An arginine projects from a helix of the target, a GNAT family N-acetyltransferase from Hyphomicrobiales, and meets several residues of the starting antibody Fv's CDR-H3. Every structure and binding outcome described here comes from prediction, and none from measurement.

Target sequence: MVVTIRAITLGDAAGYNAVLGAVAREQKYLRMTDAPPIERTRNFVAHNIERRNPHLVAVNQDVVIGWCDICREPDMARHVGSLGMGVMSGFRGRGVGSALMKSALAAAKEEGFKRIELEVYASNTKAIALYERFGFEREGLRRKAVCIQNAWDDVVPMGLLWL

Starting Fv: VH: QVQLVQSGAEVKKPGASVKVSCKASGYTFTIYSIHWVRQAPGQGLEWMGWINPYDGTTNYTQMFQGRVTMTRDTSISTAYMEVSRLRSDDTAVYYCAREWPGPISSIWGLVWGKGTTVTVSS VL: QSALTQPPSASGSPGQSVTISCTGTSSDVGLLEGVSWYQQHPGKAPKLMIYEVSKRPSGVPDRFSGSKSGNTASLTVSGLQAEDEADYYCSSFDFSGTAVFGGGTKLTVL

The predicted pose of the binder on its target:
Amino acid sequence: MVVTIRAITLGDAAGYNAVLGAVAREQKYLRMTDAPPIERTRNFVAHNIERRNPHLVAVNQDVVIGWCDICREPDMARHVGSLGMGVMSGFRGRGVGSALMKSALAAAKEEGFKRIELEVYASNTKAIALYERFGFEREGLRRKAVCIQNAWDDVVPMGLLWL
Amino acid sequence: QVQLVQSGAEVKKPGASVKVSCKASGYTFTIYSIHWVRQAPGQGLEWMGWINPYDGTTNYTQMFQGRVTMTRDTSISTAYMEVSRLRSDDTAVYYCAREWPGPISSIWGLVWGKGTTVTVSS
Amino acid sequence: QSALTQPPSASGSPGQSVTISCTGTSSDVGLLEGVSWYQQHPGKAPKLMIYEVSKRPSGVPDRFSGSKSGNTASLTVSGLQAEDEADYYCSSFDFSGTAVFGGGTKLTVL
Repeated sequence: MVVTIRAITLGDAAGYNAVLGAVAREQKYLRMTDAPPIERTRNFVAHNIERRNPHLVAVNQDVVIGWCDICREPDMARHVGSLGMGVMSGFRGRGVGSALMKSALAAAKEEGFKRIELEVYASNTKAIALYERFGFEREGLRRKAVCIQNAWDDVVPMGLLWL
Repeated sequence: QVQLVQSGAEVKKPGASVKVSCKASGYTFTIYSIHWVRQAPGQGLEWMGWINPYDGTTNYTQMFQGRVTMTRDTSISTAYMEVSRLRSDDTAVYYCAREWPGPISSIWGLVWGKGTTVTVSS
Repeated sequence: QSALTQPPSASGSPGQSVTISCTGTSSDVGLLEGVSWYQQHPGKAPKLMIYEVSKRPSGVPDRFSGSKSGNTASLTVSGLQAEDEADYYCSSFDFSGTAVFGGGTKLTVL
């Protein structure tokens, strides 16, 4: 299995929207339950490219199978990036998430970020373990902050500092 | 600096149409959606819809379906909003606002124009 | 779709703290996860005061703070000043870009 990690282009918008939708429809990992309209996804990709926000895709045989984006916070927090990522279910547990994370964090360091933060559902113990391996630390617990398929879950904010 | 400059106040009679303009500067016009929000005197904010300036795609609130048309001219970075068949209860301040995007197509908030007062009276 | 519910008014004396609530429904996934708050003085456009529940854009004093508990978001204005007298709106967007606004709260400084 050959997976390429590279920066997103506008030509990837449809493939990125498809993997985003597939992960969202699992209703386990993301706040959204389906992909947004593709024109909104295209705007997000264009915004990240223009703002030099790291936005990586994982590609297998010309199919987008995962992403990781780090969006710069504004103003007094412009040293901070908010991280979002996902991997298609058939490609999990094979190092794709680690490869995406490594490339996104390296790009963020080059762009001068000093803090990367994210939120993860407490039930997603594999993602939490991945984030901890990259040096993210838990910064709290928002109890019962989401209800997914009639089941409560908590939200765990995590941060990585390069100060 | 992001700026949204709106056209001036309008006085209209019932049954007429009004077209408000919103000229954008300080950013790449085509990559951020423009929202239109109105506010009747003494009332709250009422979302009308958005336009994607890249391709002209729109999304209108159900109440305005068939009465509102949102357009843009990318050569002059200007969005337009037109309401037809005006009624006295369309009297309001009409705002254009640019999205302030967050991760995964989320919206952190809006950056607002100063508003255009439209008065509909017989 | 479900509205965000705010009290129609709130008041406080200079130097005090006032909290304005914004209540959604639990049936709207993510409705309160990205709550923003706007301040609007008479005759002026709304100004963003809080985004993503608790974050302040540049130029907003730190006496404005946001929080969330359950299906209720809150805007707190501490050290109340005369210029804080305004209307305050909570808002959120769904992932199609549709906005939901609260009905607004008129804050009076006594």

Numbering is sequential along each chain. Antibody residues are marked VH or VL, and the rest are the target's. The arginine, Arg40, forms a salt bridge with VH Glu99. Each trial alters the template, the best design so far.

## Trial 1: The light-chain loops

The variant combining VL Glu33 to Asp, Lys55 to Arg and Ser96 to Asn shows greatly reduced predicted binding. In the template, these residues respectively contact Arg31, pair with Glu73 and Glu117, and rest on Pro37. Although each substitution is conservative, the variant cannot be placed reliably on the target, so the cause is unresolved.

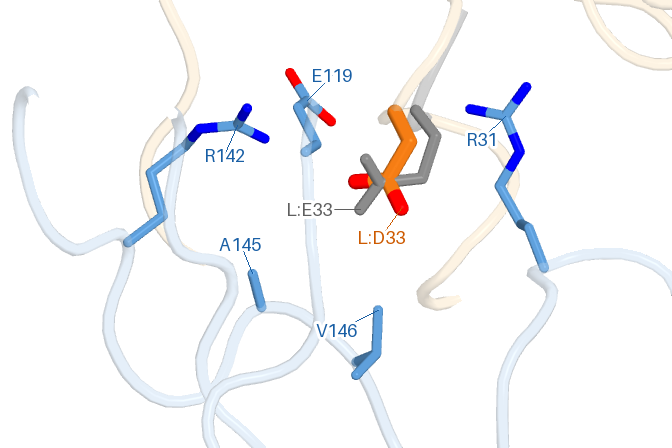
VL Glu33 to Asp near Arg31, with the old side chain gray, the new one orange and target residues blue. These views use one predicted model apiece and draw its polar contacts as dashes; the text goes by what most predictions agree on, which may be fewer bonds.

## Trial 2: VH position 104

With VH Ile104 to His, predicted binding goes up. The isoleucine lies against Leu20 and Met32, whereas the histidine hydrogen-bonds to Asp69 and packs on Leu83 and Gly84 in the target's strands. This polar anchor apparently outweighs the loss of the VL Tyr51 hydrogen bond to Glu73 and the VL Lys55 salt bridge to Glu117. The variant becomes the template.

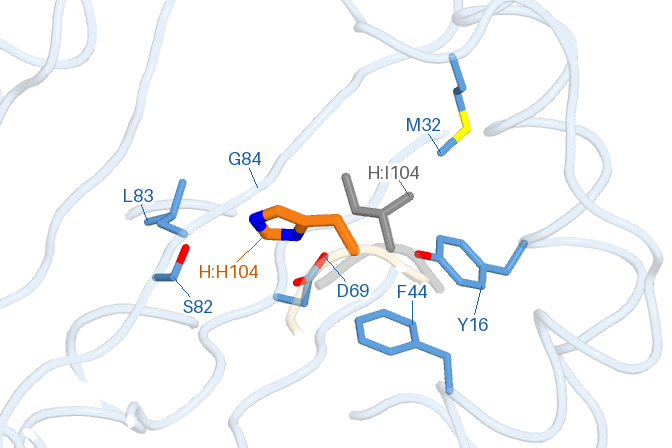
VH Ile104 to His among Met32, Asp69, Leu83 and Gly84.

## Trial 3: VH positions 57 and 108

VH Thr57 to Val with Trp108 to Arg is predicted to bind more tightly than the template. Valine sits against Glu39 as threonine does, and VH Asn52 now joins it. Arginine keeps tryptophan's contact with Pro74 and turns simple packing on Glu73 into a salt bridge, although VL Glu52 now lies near that same negative charge. The charge pair is a plausible source of the gain, but neither substitution is tested alone. Both are carried forward.

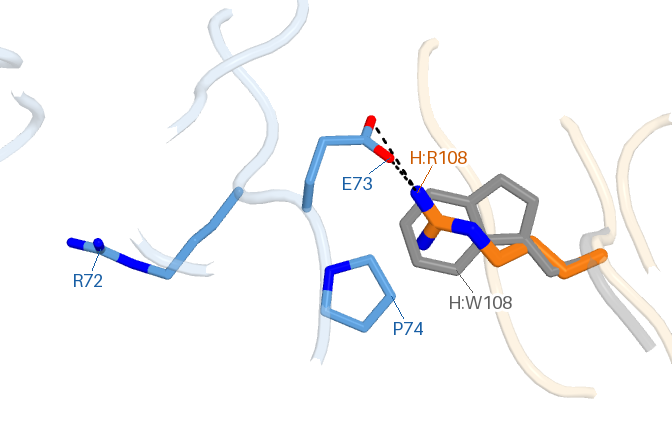
VH Trp108 to Arg beside Arg72, Glu73 and Pro74.

## Trial 4: VH position 52

The VH Asn52 to Asp substitution severely hurts computed binding. Aspartate gains a salt bridge to Arg42 and a hydrogen bond to Asn43, while VH Ser33 loses its own bond to Asn43. The new contacts do not explain the decline. Like asparagine, however, aspartate packs on Glu39, and repulsion between the carboxylates may be responsible.

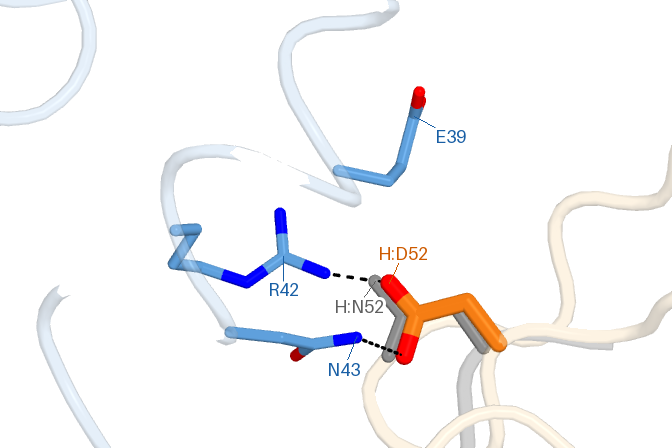
VH Asn52 to Asp with Glu39, Arg42 and Asn43.

## Trial 5: VH position 101

Modelled in complex with the target, the VH Pro101 to Ile variant seems no different in binding. Isoleucine extends proline's contact with His47 to Asn43 and Phe44, but VH His104 loses its hydrogen bonds to Asp69 and Ser82. The effects may cancel, and proline stays.

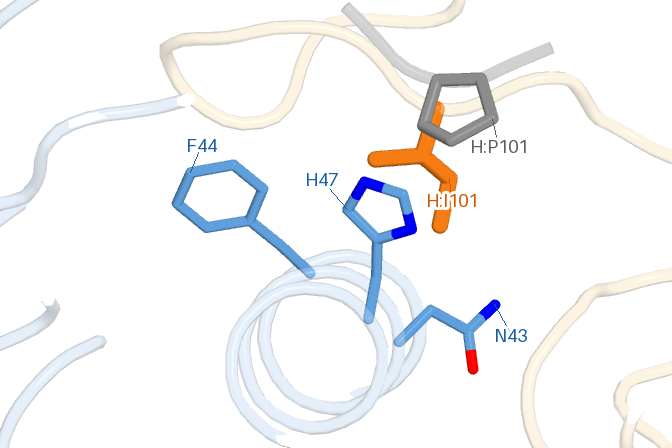
VH Pro101 to Ile against Asn43, Phe44 and His47.

## Trial 6: VH position 104 again

In the modelled complex, the VH His104 to Leu variant binds less favorably than the template. Leucine cannot reproduce histidine's hydrogen bonds to Asp69 and Ser82, and only grazes Met32, Phe44, Trp67 and Asp69. With isoleucine also inferior, the position appears to reward polar bonding over aliphatic bulk.

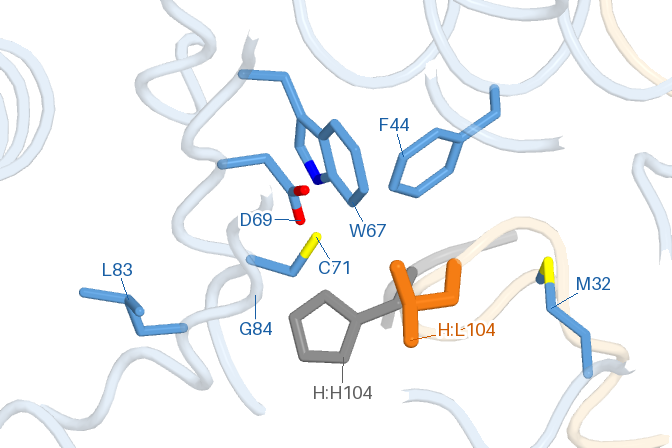
VH His104 to Leu near Met32, Phe44, Trp67 and Asp69.

## Trial 7: Across the heavy-chain loops

The variant carrying VH Tyr32 to Trp, Tyr54 to Trp and Gly102 to Pro shows sharply reduced predicted binding. In the template, VH Tyr32 hydrogen-bonds to His47, VH Tyr54 lies on Arg42, and VH Gly102 brushes Phe44. No dependable model of the complex emerges. Removing a hydroxyl or stiffening CDR-H3 could be costly, but this trial cannot separate the effects.

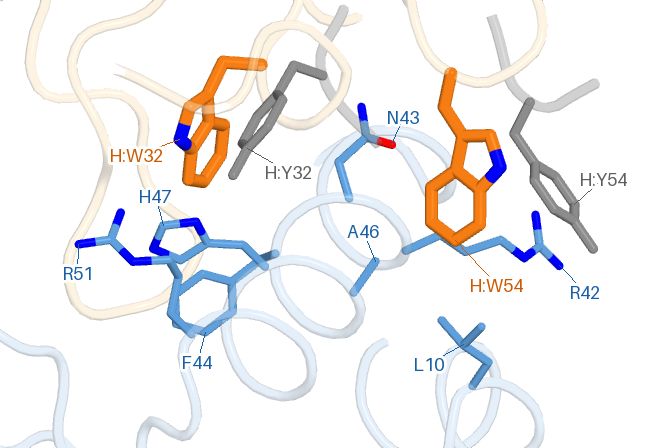
VH Tyr32 to Trp and Tyr54 to Trp near Arg42, Asn43 and His47.

## Trial 8: VL position 34

With VL Gly34 to Phe, expected binding stays put. Glycine makes no consistent contact, while the phenyl ring packs on Arg31. Covering this flexible loop side chain apparently adds little, and glycine is retained.

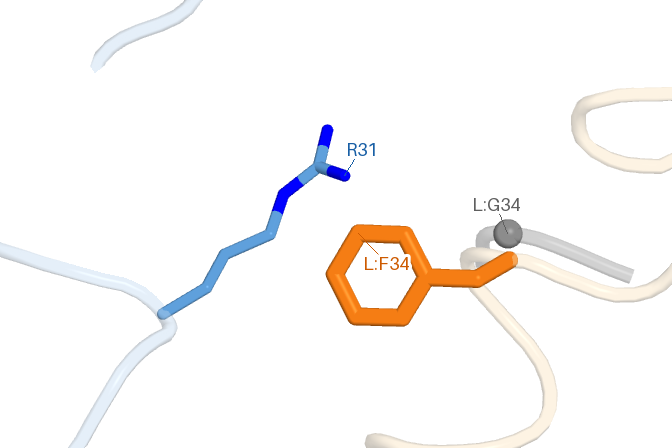
VL Gly34 to Phe beside Arg31.

## Trial 9: VH position 108 and VL position 51

VH Arg108 to Tyr with the framework substitution VL Tyr51 to Trp is predicted to bind far more loosely. A hydrogen bond replaces the salt bridge to Glu73, and tryptophan presses on Pro74, which VL Tyr51 scarcely reaches. Losing the positive charge may matter, especially with VL Glu52 nearby, though the bulkier framework residue could also contribute.

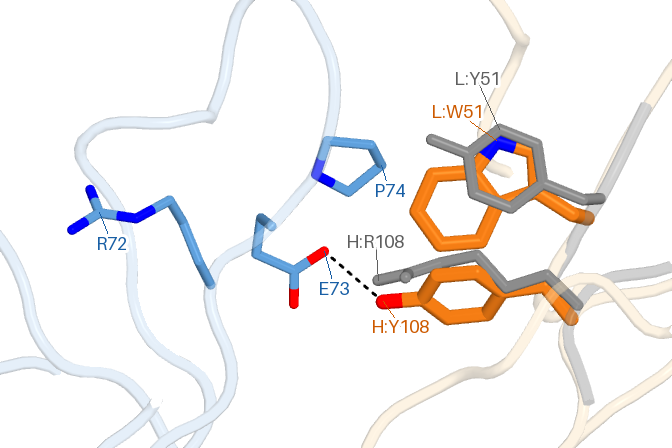
VH Arg108 to Tyr and VL Tyr51 to Trp around Glu73 and Pro74.

## Trial 10: VH position 105

The VH Ser105 to Arg substitution hurts predicted binding. Serine makes only glancing contact with Arg40 and Phe44. Arginine hydrogen-bonds to Tyr16 and reaches Leu20, Met32 and Phe44. Burying a charge among these nonpolar side chains probably costs more than the added contacts return.

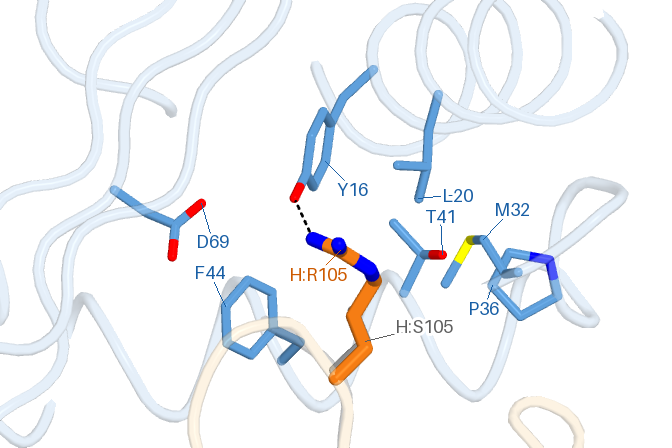
VH Ser105 to Arg among Tyr16, Leu20, Met32 and Phe44.

## Trial 11: VH position 54

Modelled with the target, the VH Tyr54 to Trp variant appears to bind about as well as the template. Either ring packs on Arg42, and tyrosine is kept. This tolerance suggests that the loss in trial 7 involves VH Trp32, VH Pro102 or the combination of substitutions.

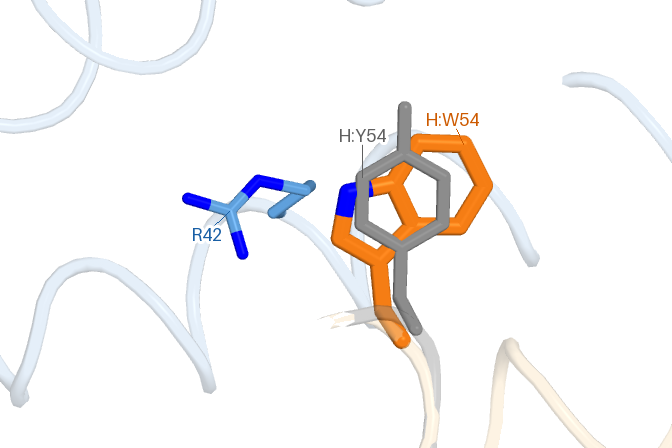
VH Tyr54 to Trp against Arg42.

## Trial 12: VH positions 105 and 108, VL position 97

With VH Ser105 to Lys, VH Arg108 to Phe and VL Gly97 to Asn, the variant is computed to bind far less favorably. Its placement is too uncertain to assign contacts. Lysine brings a charge toward the nonpolar patch, phenylalanine cannot form a salt bridge with Glu73, and asparagine adds bulk where glycine just meets Arg40. Any of these could contribute.

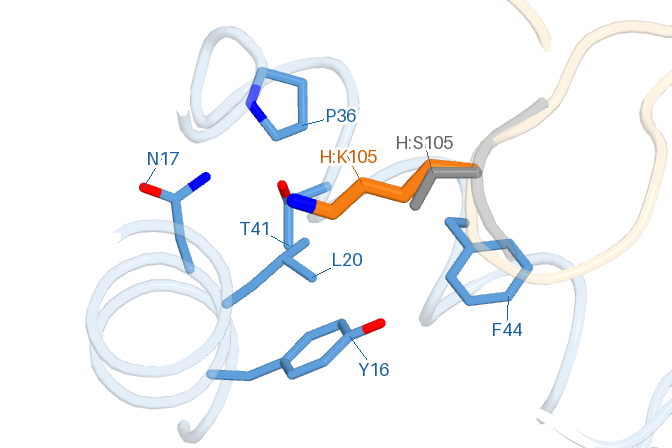
VH Ser105 to Lys, overlaid on the template's pose near Tyr16, Leu20 and Phe44.

## Trial 13: VH positions 99 and 104, VL position 95

The variant with VH Glu99 to Gln, VH His104 to Tyr and VL Phe95 to Arg shows much weaker predicted binding, with no credible bound arrangement. It removes the charge paired with Arg40, enlarges the residue bonded to Asp69 and Ser82, and puts a cation where a phenyl ring rests on Met32. Their individual costs are unknown.

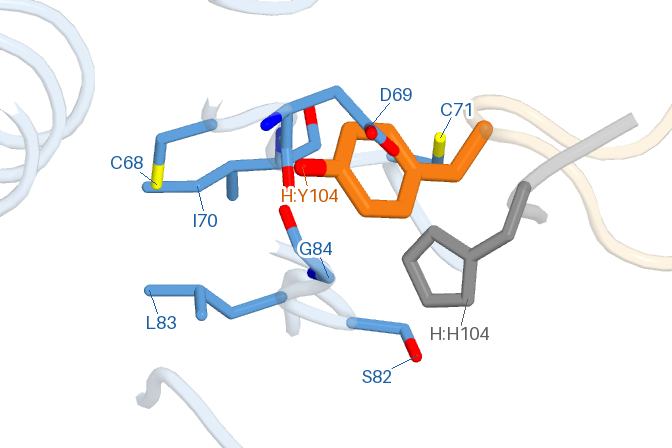
VH His104 to Tyr, overlaid on the template's pose near Asp69, Ser82 and Leu83.

## Trial 14: VH position 105, VL positions 95 and 98

With VH Ser105 to Leu, VL Phe95 to Tyr and VL Thr98 to Val, predicted binding goes up. Leucine packs on Leu20, Met32, Pro36 and Phe44, a patch that serine hardly reaches. VL Tyr95 keeps the Met32 contact, adds Arg31 and hydrogen-bonds through its backbone to Arg40, while VH His104 gains a bond to the Ser82 backbone. Neither residue at VL 98 makes lasting contact. Nonpolar burial is a likely contributor, but no substitution is isolated, and all are kept.

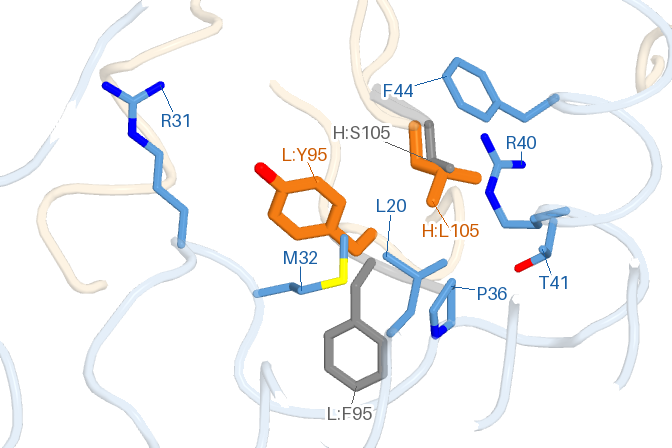
VH Ser105 to Leu and VL Phe95 to Tyr with Leu20, Arg31, Met32, Arg40 and Phe44.

The best design overall is that of trial 14, carrying VH Val57, His104, Leu105 and Arg108 with VL Tyr95 and Val98. Its interface is confidently modelled, and its predicted binding far exceeds that of the starting Fv.

Final Fv: VH: QVQLVQSGAEVKKPGASVKVSCKASGYTFTIYSIHWVRQAPGQGLEWMGWINPYDGVTNYTQMFQGRVTMTRDTSISTAYMEVSRLRSDDTAVYYCAREWPGPHLSIRGLVWGKGTTVTVSS VL: QSALTQPPSASGSPGQSVTISCTGTSSDVGLLEGVSWYQQHPGKAPKLMIYEVSKRPSGVPDRFSGSKSGNTASLTVSGLQAEDEADYYCSSFDYSGVAVFGGGTKLTVL

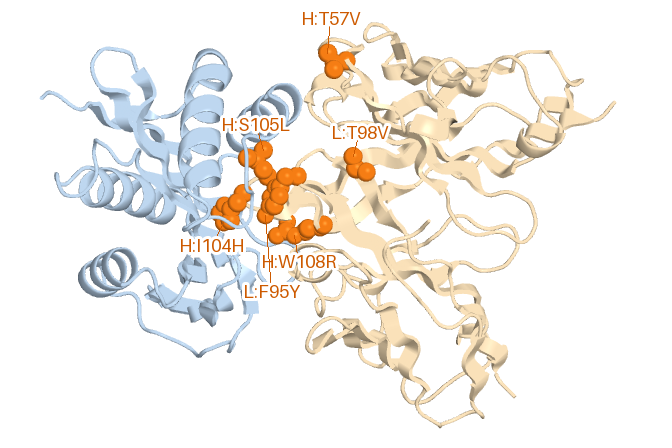
The final complex, with the target pale blue, the Fv pale orange and side chains differing from the start as orange spheres.

The predictions favor a CDR-H3 that matches the chemistry of each surface it meets. The clearest preference is for histidine at VH 104, bonding to Asp69 and Ser82. Evidence from combined substitutions also supports leucine at VH 105 against Leu20, Met32 and Phe44, arginine at VH 108 opposite Glu73, and an aromatic ring at VL 95 on Met32. The final model preserves VH Glu99 at Arg40, VH Tyr32 at His47, VL Glu33 at Arg31 and VL Lys55 at Glu73, although none is varied alone.

Larger side chains at VH 54, VH 101 and VL 34 bring no predicted benefit. The models argue against aliphatic residues at VH 104, a positive charge at VH 105 and an acid at VH 52 beside Glu39, even where such substitutions create new contacts.